# Side-chain replacements in a minibinder against a mannose-6-phosphate isomerase domain

The starting binder covers an exposed strand edge and a neighbouring hydrophobic sheet on its target, a bacterial mannose-6-phosphate isomerase type II C-terminal domain-containing protein. The binder's 72 residues include an acidic N-terminal loop, a strand and two helices. All structures and effects on binding are computed, and none has been measured.

Target sequence: MKFSSKHENIPEDEWVWGRETLVWGYEADHAYTLKILAPKVGREGCLSLQYHHQKSETWFVLSGQIWALMIQSGQIITRVMSKGDFQNLPTGTVHRMMAITEDAKVLESSTPDRHAADKSVPKDVVRLHCVHGRDCEEYEAPEGRLLVEKAILVTEEAIRQVELGHIPIEDGLDLLEGGSKINF

Starting binder and first lead: NDDDDDDDDDDRRRFRTASSSSIISLLIRVKYRLRRKVKKLEKGDGKDSKKIIKTLERIIQQLELIIKKLSQ

Folding the sequences together gives this model.
């Protein structure tokens, strides 16, 4: 069985929002993808508001702190995740992250990213908003469009707080599914 | 072209490679931390603990496989 052709040298890419290390997941026989995300702080490091048609993923914070937004059951939930925290993001979950601290690193485990490995496979991601001006799609359902607009406003407030040196206020945590705070 | 918006080559730049040995060391440490968290959760008694344990154990299995493959 062929593993990654780059087992001894792991690729690292720079995106507009920060760095991405592809640990595993670009070969057809890989059952999952594993990445390390290192977003920049604040607006510059605010990832897309997006969801996936098929991909599901789990975030595990390796260092530093991130702000995370997700929409679960029609509710916007925001949390501050620190080292050892994790969040599961089932397929179709609208999600976004932004680094609060410069040393933020997130391990992302997911089902395979087949389009990234093979461009003939249909695109899986739906980008709803980008603070960097990349192309976005409109959410199909009208009621979802209002949630997306609200999520953008919530993001702008979180960016403002992070850039002032504050930790954003968490919201909706009583409704949170699939995540935990690990330390007492 | 209507290629991948997430993987648009204009938005991404390959700038270096990391050694597999440094990644292996990180993954081993993460695996150890996850095993400790699973043990703590197993001593609890919540319904949410079972779902969380299952998720963490799946991630641990992925890490074990990747560490093994990167070490070959």
């Amino acid at each position: 069985m062929k593993f990654s052709s780059k087992h001894e040298n792991i690729p690292e890419d720079e995106w507009v929002w920060g760095r991405e290390t592809l640990v595993w997941g670009y070969e057809a026989d890989h059952a999952y993808t594993l990445k390390i995300l290192a977003p920049k702080v604040g607006r510059e490091g605010c990832l897309s508001l997006q969801y996936h048609h098929q991909k599901s993923e789990t975030w595990f914070v390796l260092s530093g702190q991130i702000w995370a937004l997700m929409i679960q059951s029609g509710q916007i939930i925001t949390r501050v995740m620190s080292k050892g925290d994790f969040q599961n993001l089932p397929t179709g979950t609208v999600h976004r992250m932004m680094a609060i601290t410069e040393d933020a690193k997130v391990l992302e485990s997911s089902t395979p990213d087949r389009h990234a490995a093979d461009k003939s496979v249909p695109k899986d991601v739906v980008r709803l908003h980008c603070v960097h001006g990349r192309d976005c799609e409109e959410y199909e359902a009208p009621e979802g469009r209002l949630l997306v607009e609200k999520a953008i406003l919530v993001t702008e407030e979180a960016i403002r707080q992070v850039e002032l040196g504050h930790i954003p206020i968490e919201d909706g945590l009583d409704l949170l599914e699939g995540g935990s705070k690990i330390n007492f | 072209n209507d290629d991948d918006d997430d993987d648009d080559d204009d938005d991404r730049r390959r700038f270096r490679t990391a050694s597999s040995s440094s990644i292996i060391s990180l993954l081993i440490r993460v695996k150890y931390r996850l095993r400790r968290k699973v043990k703590k959760l197993e001593k609890g008694d919540g319904k949410d603990s079972k779902k969380i344990i299952k998720t963490l154990e799946r991630i641990i299995q992925q890490l074990e496989l990747i560490i093994k493959k990167l070490s070959q």

## I23L + L27Q + R33P

In summary, this candidate is a predicted setback. In the lead, Ile23 rests on target Ile10 and Val23, Leu27 meets target Leu34, and Arg33 lies near target Lys83. The candidate cannot be placed reliably, perhaps because glutamine weakens the first helix's hydrophobic face or proline distorts its backbone.

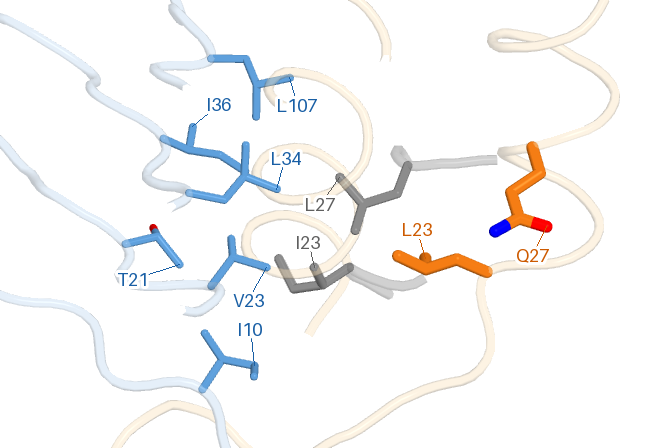
I23L and L27Q near target Ile10, Val23 and Leu34, with old side chains gray, new ones orange and target residues blue. Here and below, any dashes link polar atoms that lie close in one sampled model; the text follows the consensus of the predictions, so the two can differ.

## D5W + K37F

The predicted effect on binding, judged against the current lead, is neutral. Loop position 5 trades a salt bridge with target Lys123 for packing against target Trp15, while helix position 37 moves from target Ile182 to Phe86. These exchanges may balance.

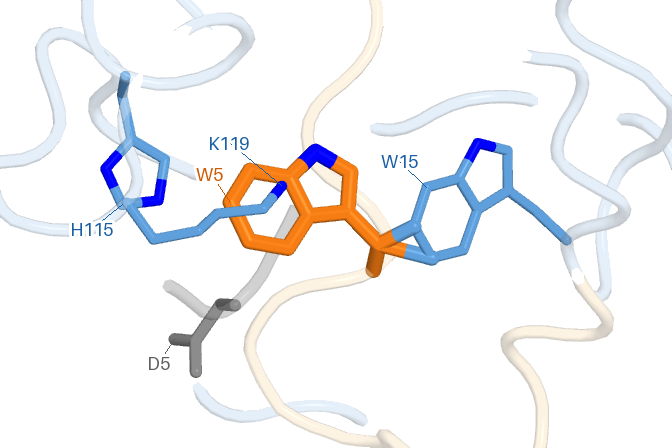
D5W beside target Trp15, His115 and Lys119.

## R13Y + L26W + L70M

The bottom line is poorer predicted binding. In the lead, Arg13 pairs with the backbone of target Glu14, Leu26 grazes target Ile36 and Leu62, and Leu70 contacts target His7, Ile10 and Trp24. No dependable pose emerges for the candidate, leaving the cause unresolved.

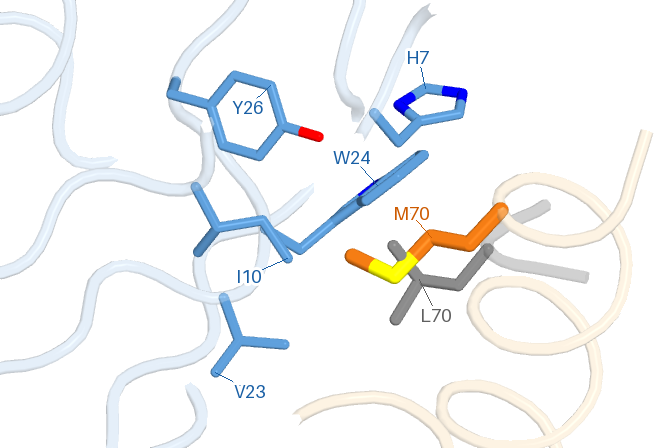
L70M among target His7, Ile10 and Trp24.

## D7L + R14K + F15T + T17Y

This change helps modelled binding, and the candidate becomes the current lead. In the binder's strand, Lys14 gives up arginine's salt bridge to target Asp13 but pairs with the backbone of target Glu14. Thr15 replaces aromatic packing with a hydrogen bond to target Asp13, and Tyr17 extends its position's packing to target Pro11.

Leu7 holds no lasting contact, while binder Asn1 gains hydrogen bonds to target Lys55, Glu57 and Glu108. A better-fitting strand may contribute, though no replacement is isolated.

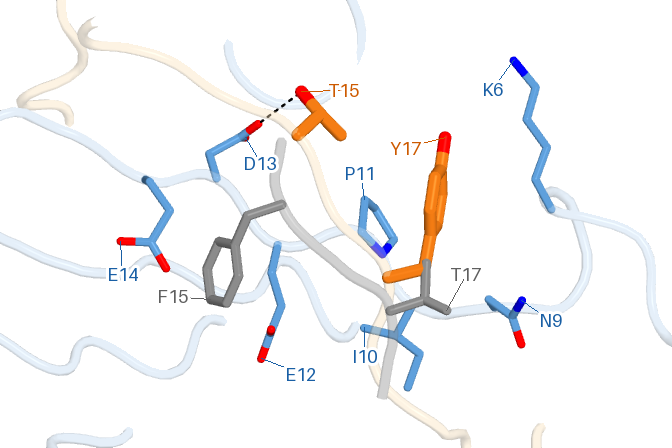
T17Y and F15T along target Asn9, Pro11 and Asp13.

## D3W + D5N + L7A + A18G

This candidate is expected to bind more loosely. Asp3 had bridged to target Arg127 and Arg134, and Asp5 to the latter. In a shifted pose, Trp3 instead meets target Ala116 and Asn5 bonds to target Glu20, while Gly18 preserves strand pairing. Lost charge complementarity is a plausible cause.

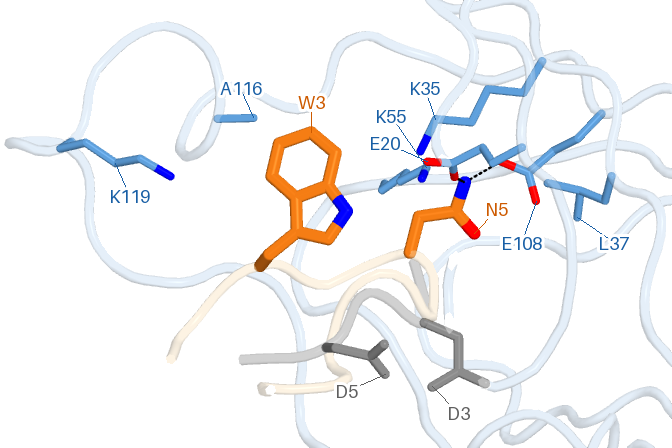
D3W and D5N with target Glu20, Ala116 and Lys119.

## N1V + D4L + L7Y

Overall, the prediction is a neutral change. Val1 retains the terminal hydrogen bonds, which come from the backbone, and Tyr7 finds no stable partner. Leu4 stays against target Trp15 but loses salt bridges to target Lys119 and Lys123, suggesting that these are dispensable or offset by Val1's added packing.

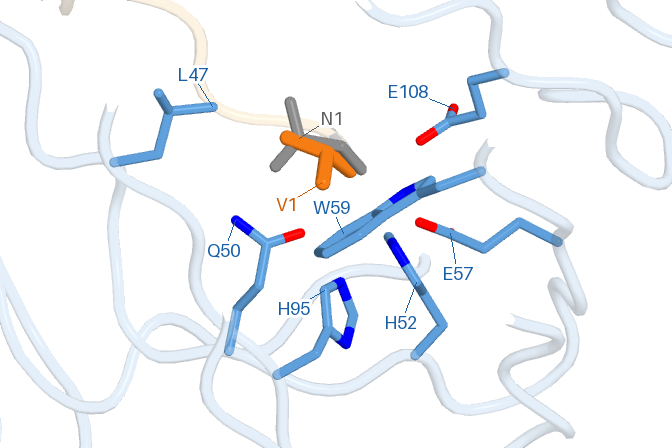
N1V among target Leu47, Glu57, Trp59 and Glu108.

## S20V + L27Q

Against the current lead, the computed effect is a reduction in binding. Ser20 had lightly touched target Glu8 and Ile10, and Leu27 target Val23, Leu34 and Leu107. As with the earlier L27Q candidate, placement is uncertain. Glutamine may suit this nonpolar patch poorly, although neither candidate tests it alone.

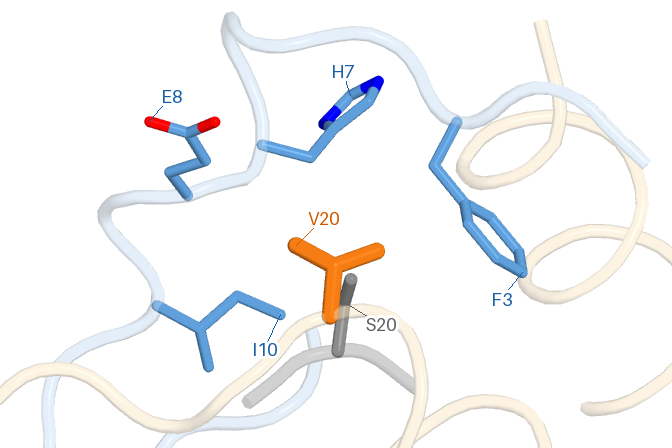
S20V near target His7, Glu8 and Ile10.

## D3E + D6S + R12L + S20P

On balance, predicted binding is unaffected. Glu3 and Ser6 lose the aspartates' salt bridges, while Leu12 settles against target Asp13 and Trp15, and Pro20 against target Glu8. The new packing may compensate for the lost charge pairs.

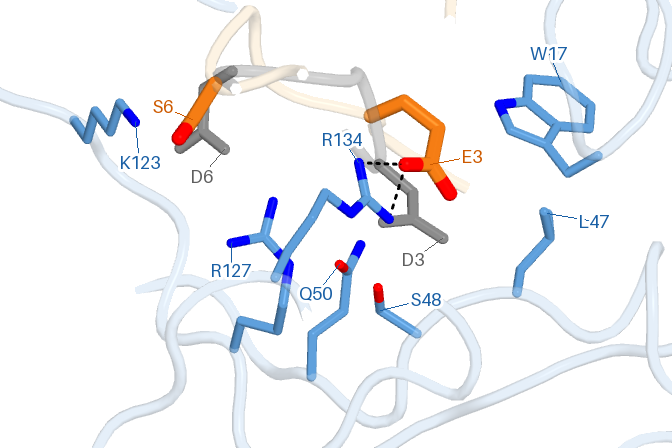
D3E and D6S with target Trp17, Lys123, Arg127 and Arg134.

## D4I + R12M + R13M + R16F

The model has this candidate binding more loosely. Ile4 exchanges salt bridges for added packing against target Trp17, Met13 contacts target Glu14 and Trp15, and Phe16 keeps its backbone pairing. Binder Asn1 loses bonds to target Glu57 and Glu108, which may matter, since an earlier candidate tolerates losing Asp4.

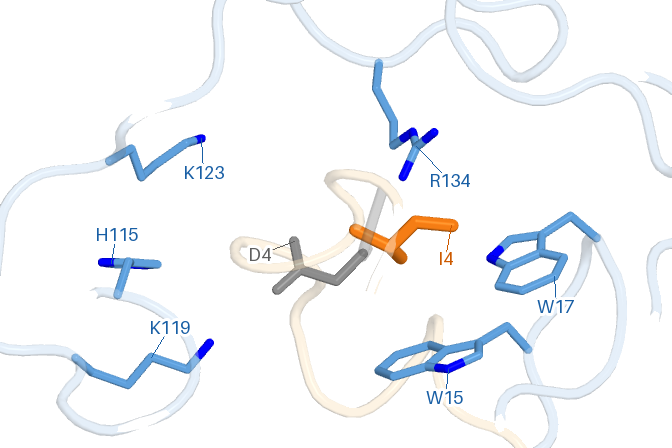
D4I beside target Trp15, Trp17 and Lys123.

## R13L + T15L + Y17H + A18S

Taken together, these replacements are a computed setback. Leu15 loses the hydrogen bond to target Asp13, and His17 lacks tyrosine's contact with target Pro11. Those losses may outweigh new hydrogen bonds from Leu13 to target Glu14 and from Ser18 to target Glu12.

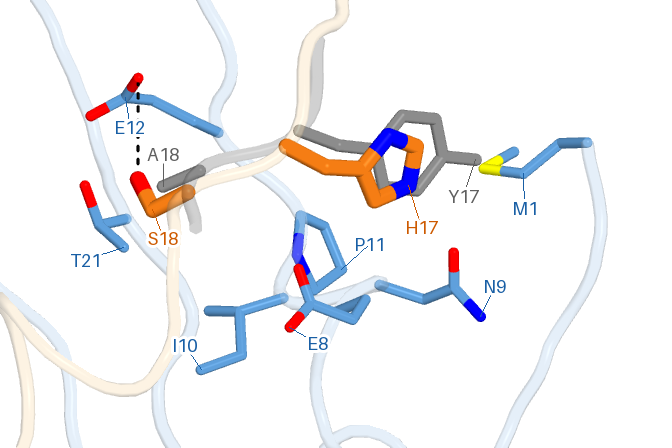
Y17H and A18S along target Asn9, Ile10, Pro11 and Glu12.

## R13I + A18I

The modelled effect on binding is an improvement, and both replacements are carried forward. Ile13 keeps contact with target Trp15 and adds packing and backbone pairing with target Glu14. Ile18 now leans on its backbone partner, target Ile10. Isoleucine's branched side chain favors strands, which may help enough to outweigh some bonds lost at binder Asn1.

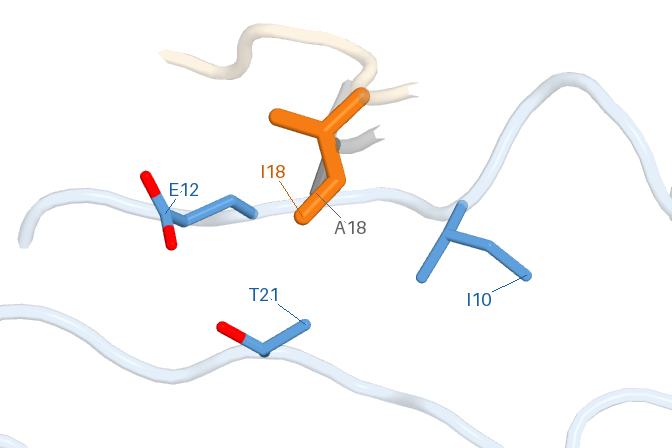
A18I with target Ile10, Glu12 and Thr21.

## N1Y + D3E + R33I

The net result is improved predicted binding, giving a new lead. Tyr1 occupies a pocket lined by target Leu37, Leu47, Trp59 and His95. Glu3 keeps the salt bridge to target Arg134 and packs more broadly. Ile33 removes a positive charge near target Lys83 and contacts target Phe60. Both pocket filling and reduced repulsion could contribute.

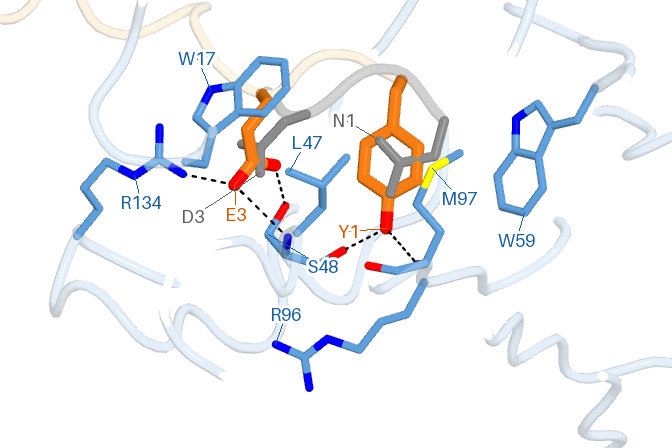
N1Y and D3E among target Trp17, Leu47, Trp59 and Arg134.

## E3H + R12T + S19F + K37R

This change severely hurts predicted binding. His3 loses the bonds to target Ser48 and Arg134, Thr12 loses the salt bridge to target Asp13, and Arg37 no longer lies against target Phe86. Phe19 gains packing, but binder Tyr1 sheds pocket contacts. As with D3W, removing the acid at position 3 may unsettle the loop.

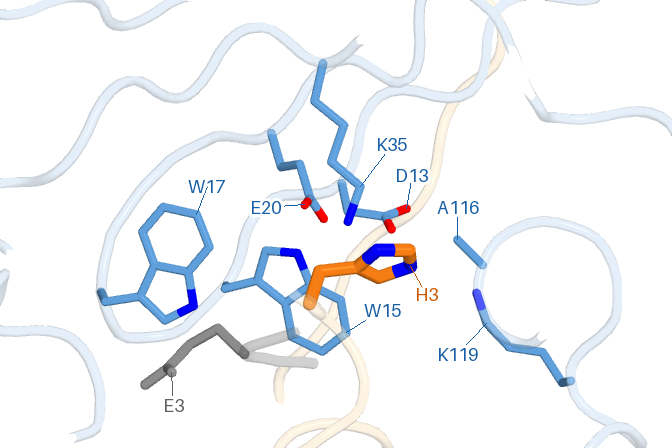
E3H near target Trp15, Trp17 and Glu20.

## R16K + K37M + L63A + L70I

This candidate is predicted to bind far more loosely. Lys16 preserves the salt bridge to target Glu12, and Met37 adds contacts with target Ile182 and Phe184. In the second helix, however, Ala63 and Ile70 make no sustained contact. Target Leu34 loses both binder Leu63 and Leu27 as partners, suggesting a costly gap in hydrophobic packing.

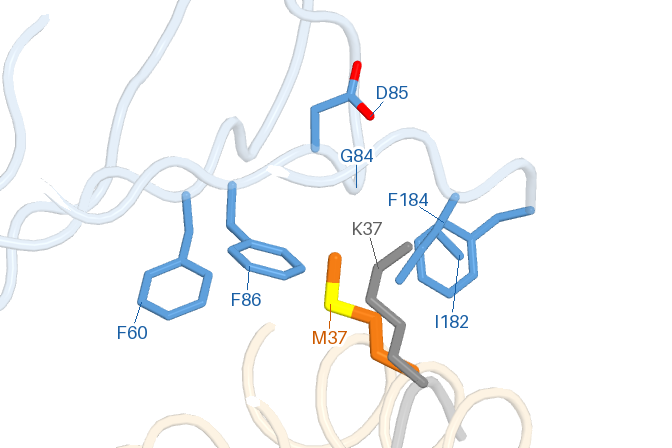
K37M beside target Gly84, Phe86, Ile182 and Phe184.

## R12L + K37T + I52K + L65H

In sum, the prediction is an improvement, and the candidate takes the lead. Leu12 stays against target Asp13 and Trp15 without a salt bridge. Thr37 shifts from target Gly84 and Phe86 to Phe60 and Ile182, while Lys52 keeps target Phe86 and reaches Ser180. His65 adds a hydrogen bond to target Tyr32 and contact with target Trp24, so a polar ring may suit this aromatic patch. The individual contributions are not separated.

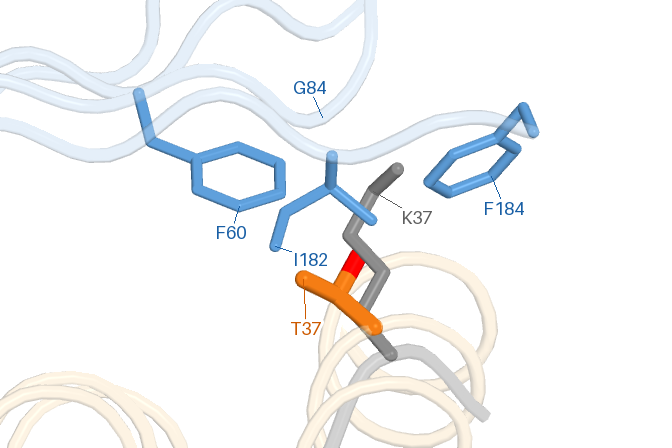
K37T with target Phe60, Gly84 and Ile182.

## The final design

This last candidate is the best overall, with far better predicted binding than the start.

Final sequence: YDEDDDLDDDDLIKTRYISSSSIISLLIRVKYILRRTVKKLEKGDGKDSKKKIKTLERIIQQLEHIIKKLSQ

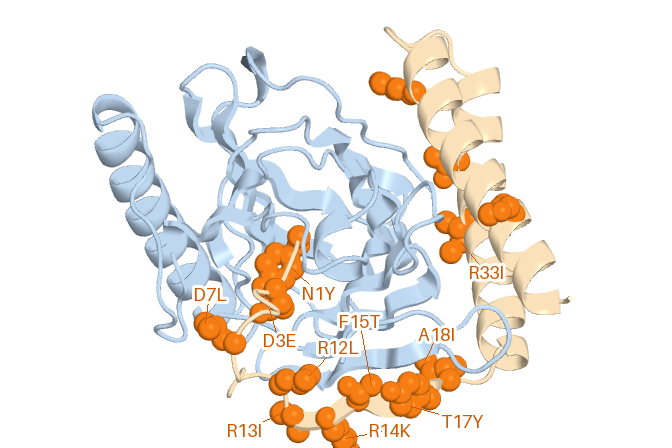
The final complex, with the target pale blue, the binder pale orange and side chains that differ from the start as orange spheres.

## What the target wants from a binder

Because replacements come in groups, preferences at single positions remain inferences. In the binder's loop, the predictions favor tyrosine at position 1 and an acid at position 3, facing target Arg134. Along the strand, they favor Ile13, Thr15, Tyr17 and Ile18, strand-forming residues that accompany backbone pairing with target Ile10, Glu12 and Glu14.

On the helices, the predictions favor hydrophobic side chains at binder positions 23, 27, 33 and 63, covering target Ile10, Val23, Phe60 and Leu34, with Thr37, Lys52 and His65 around them. They disfavor candidates that put an aromatic ring at position 3, glutamine at 27, proline at 33 or alanine at 63.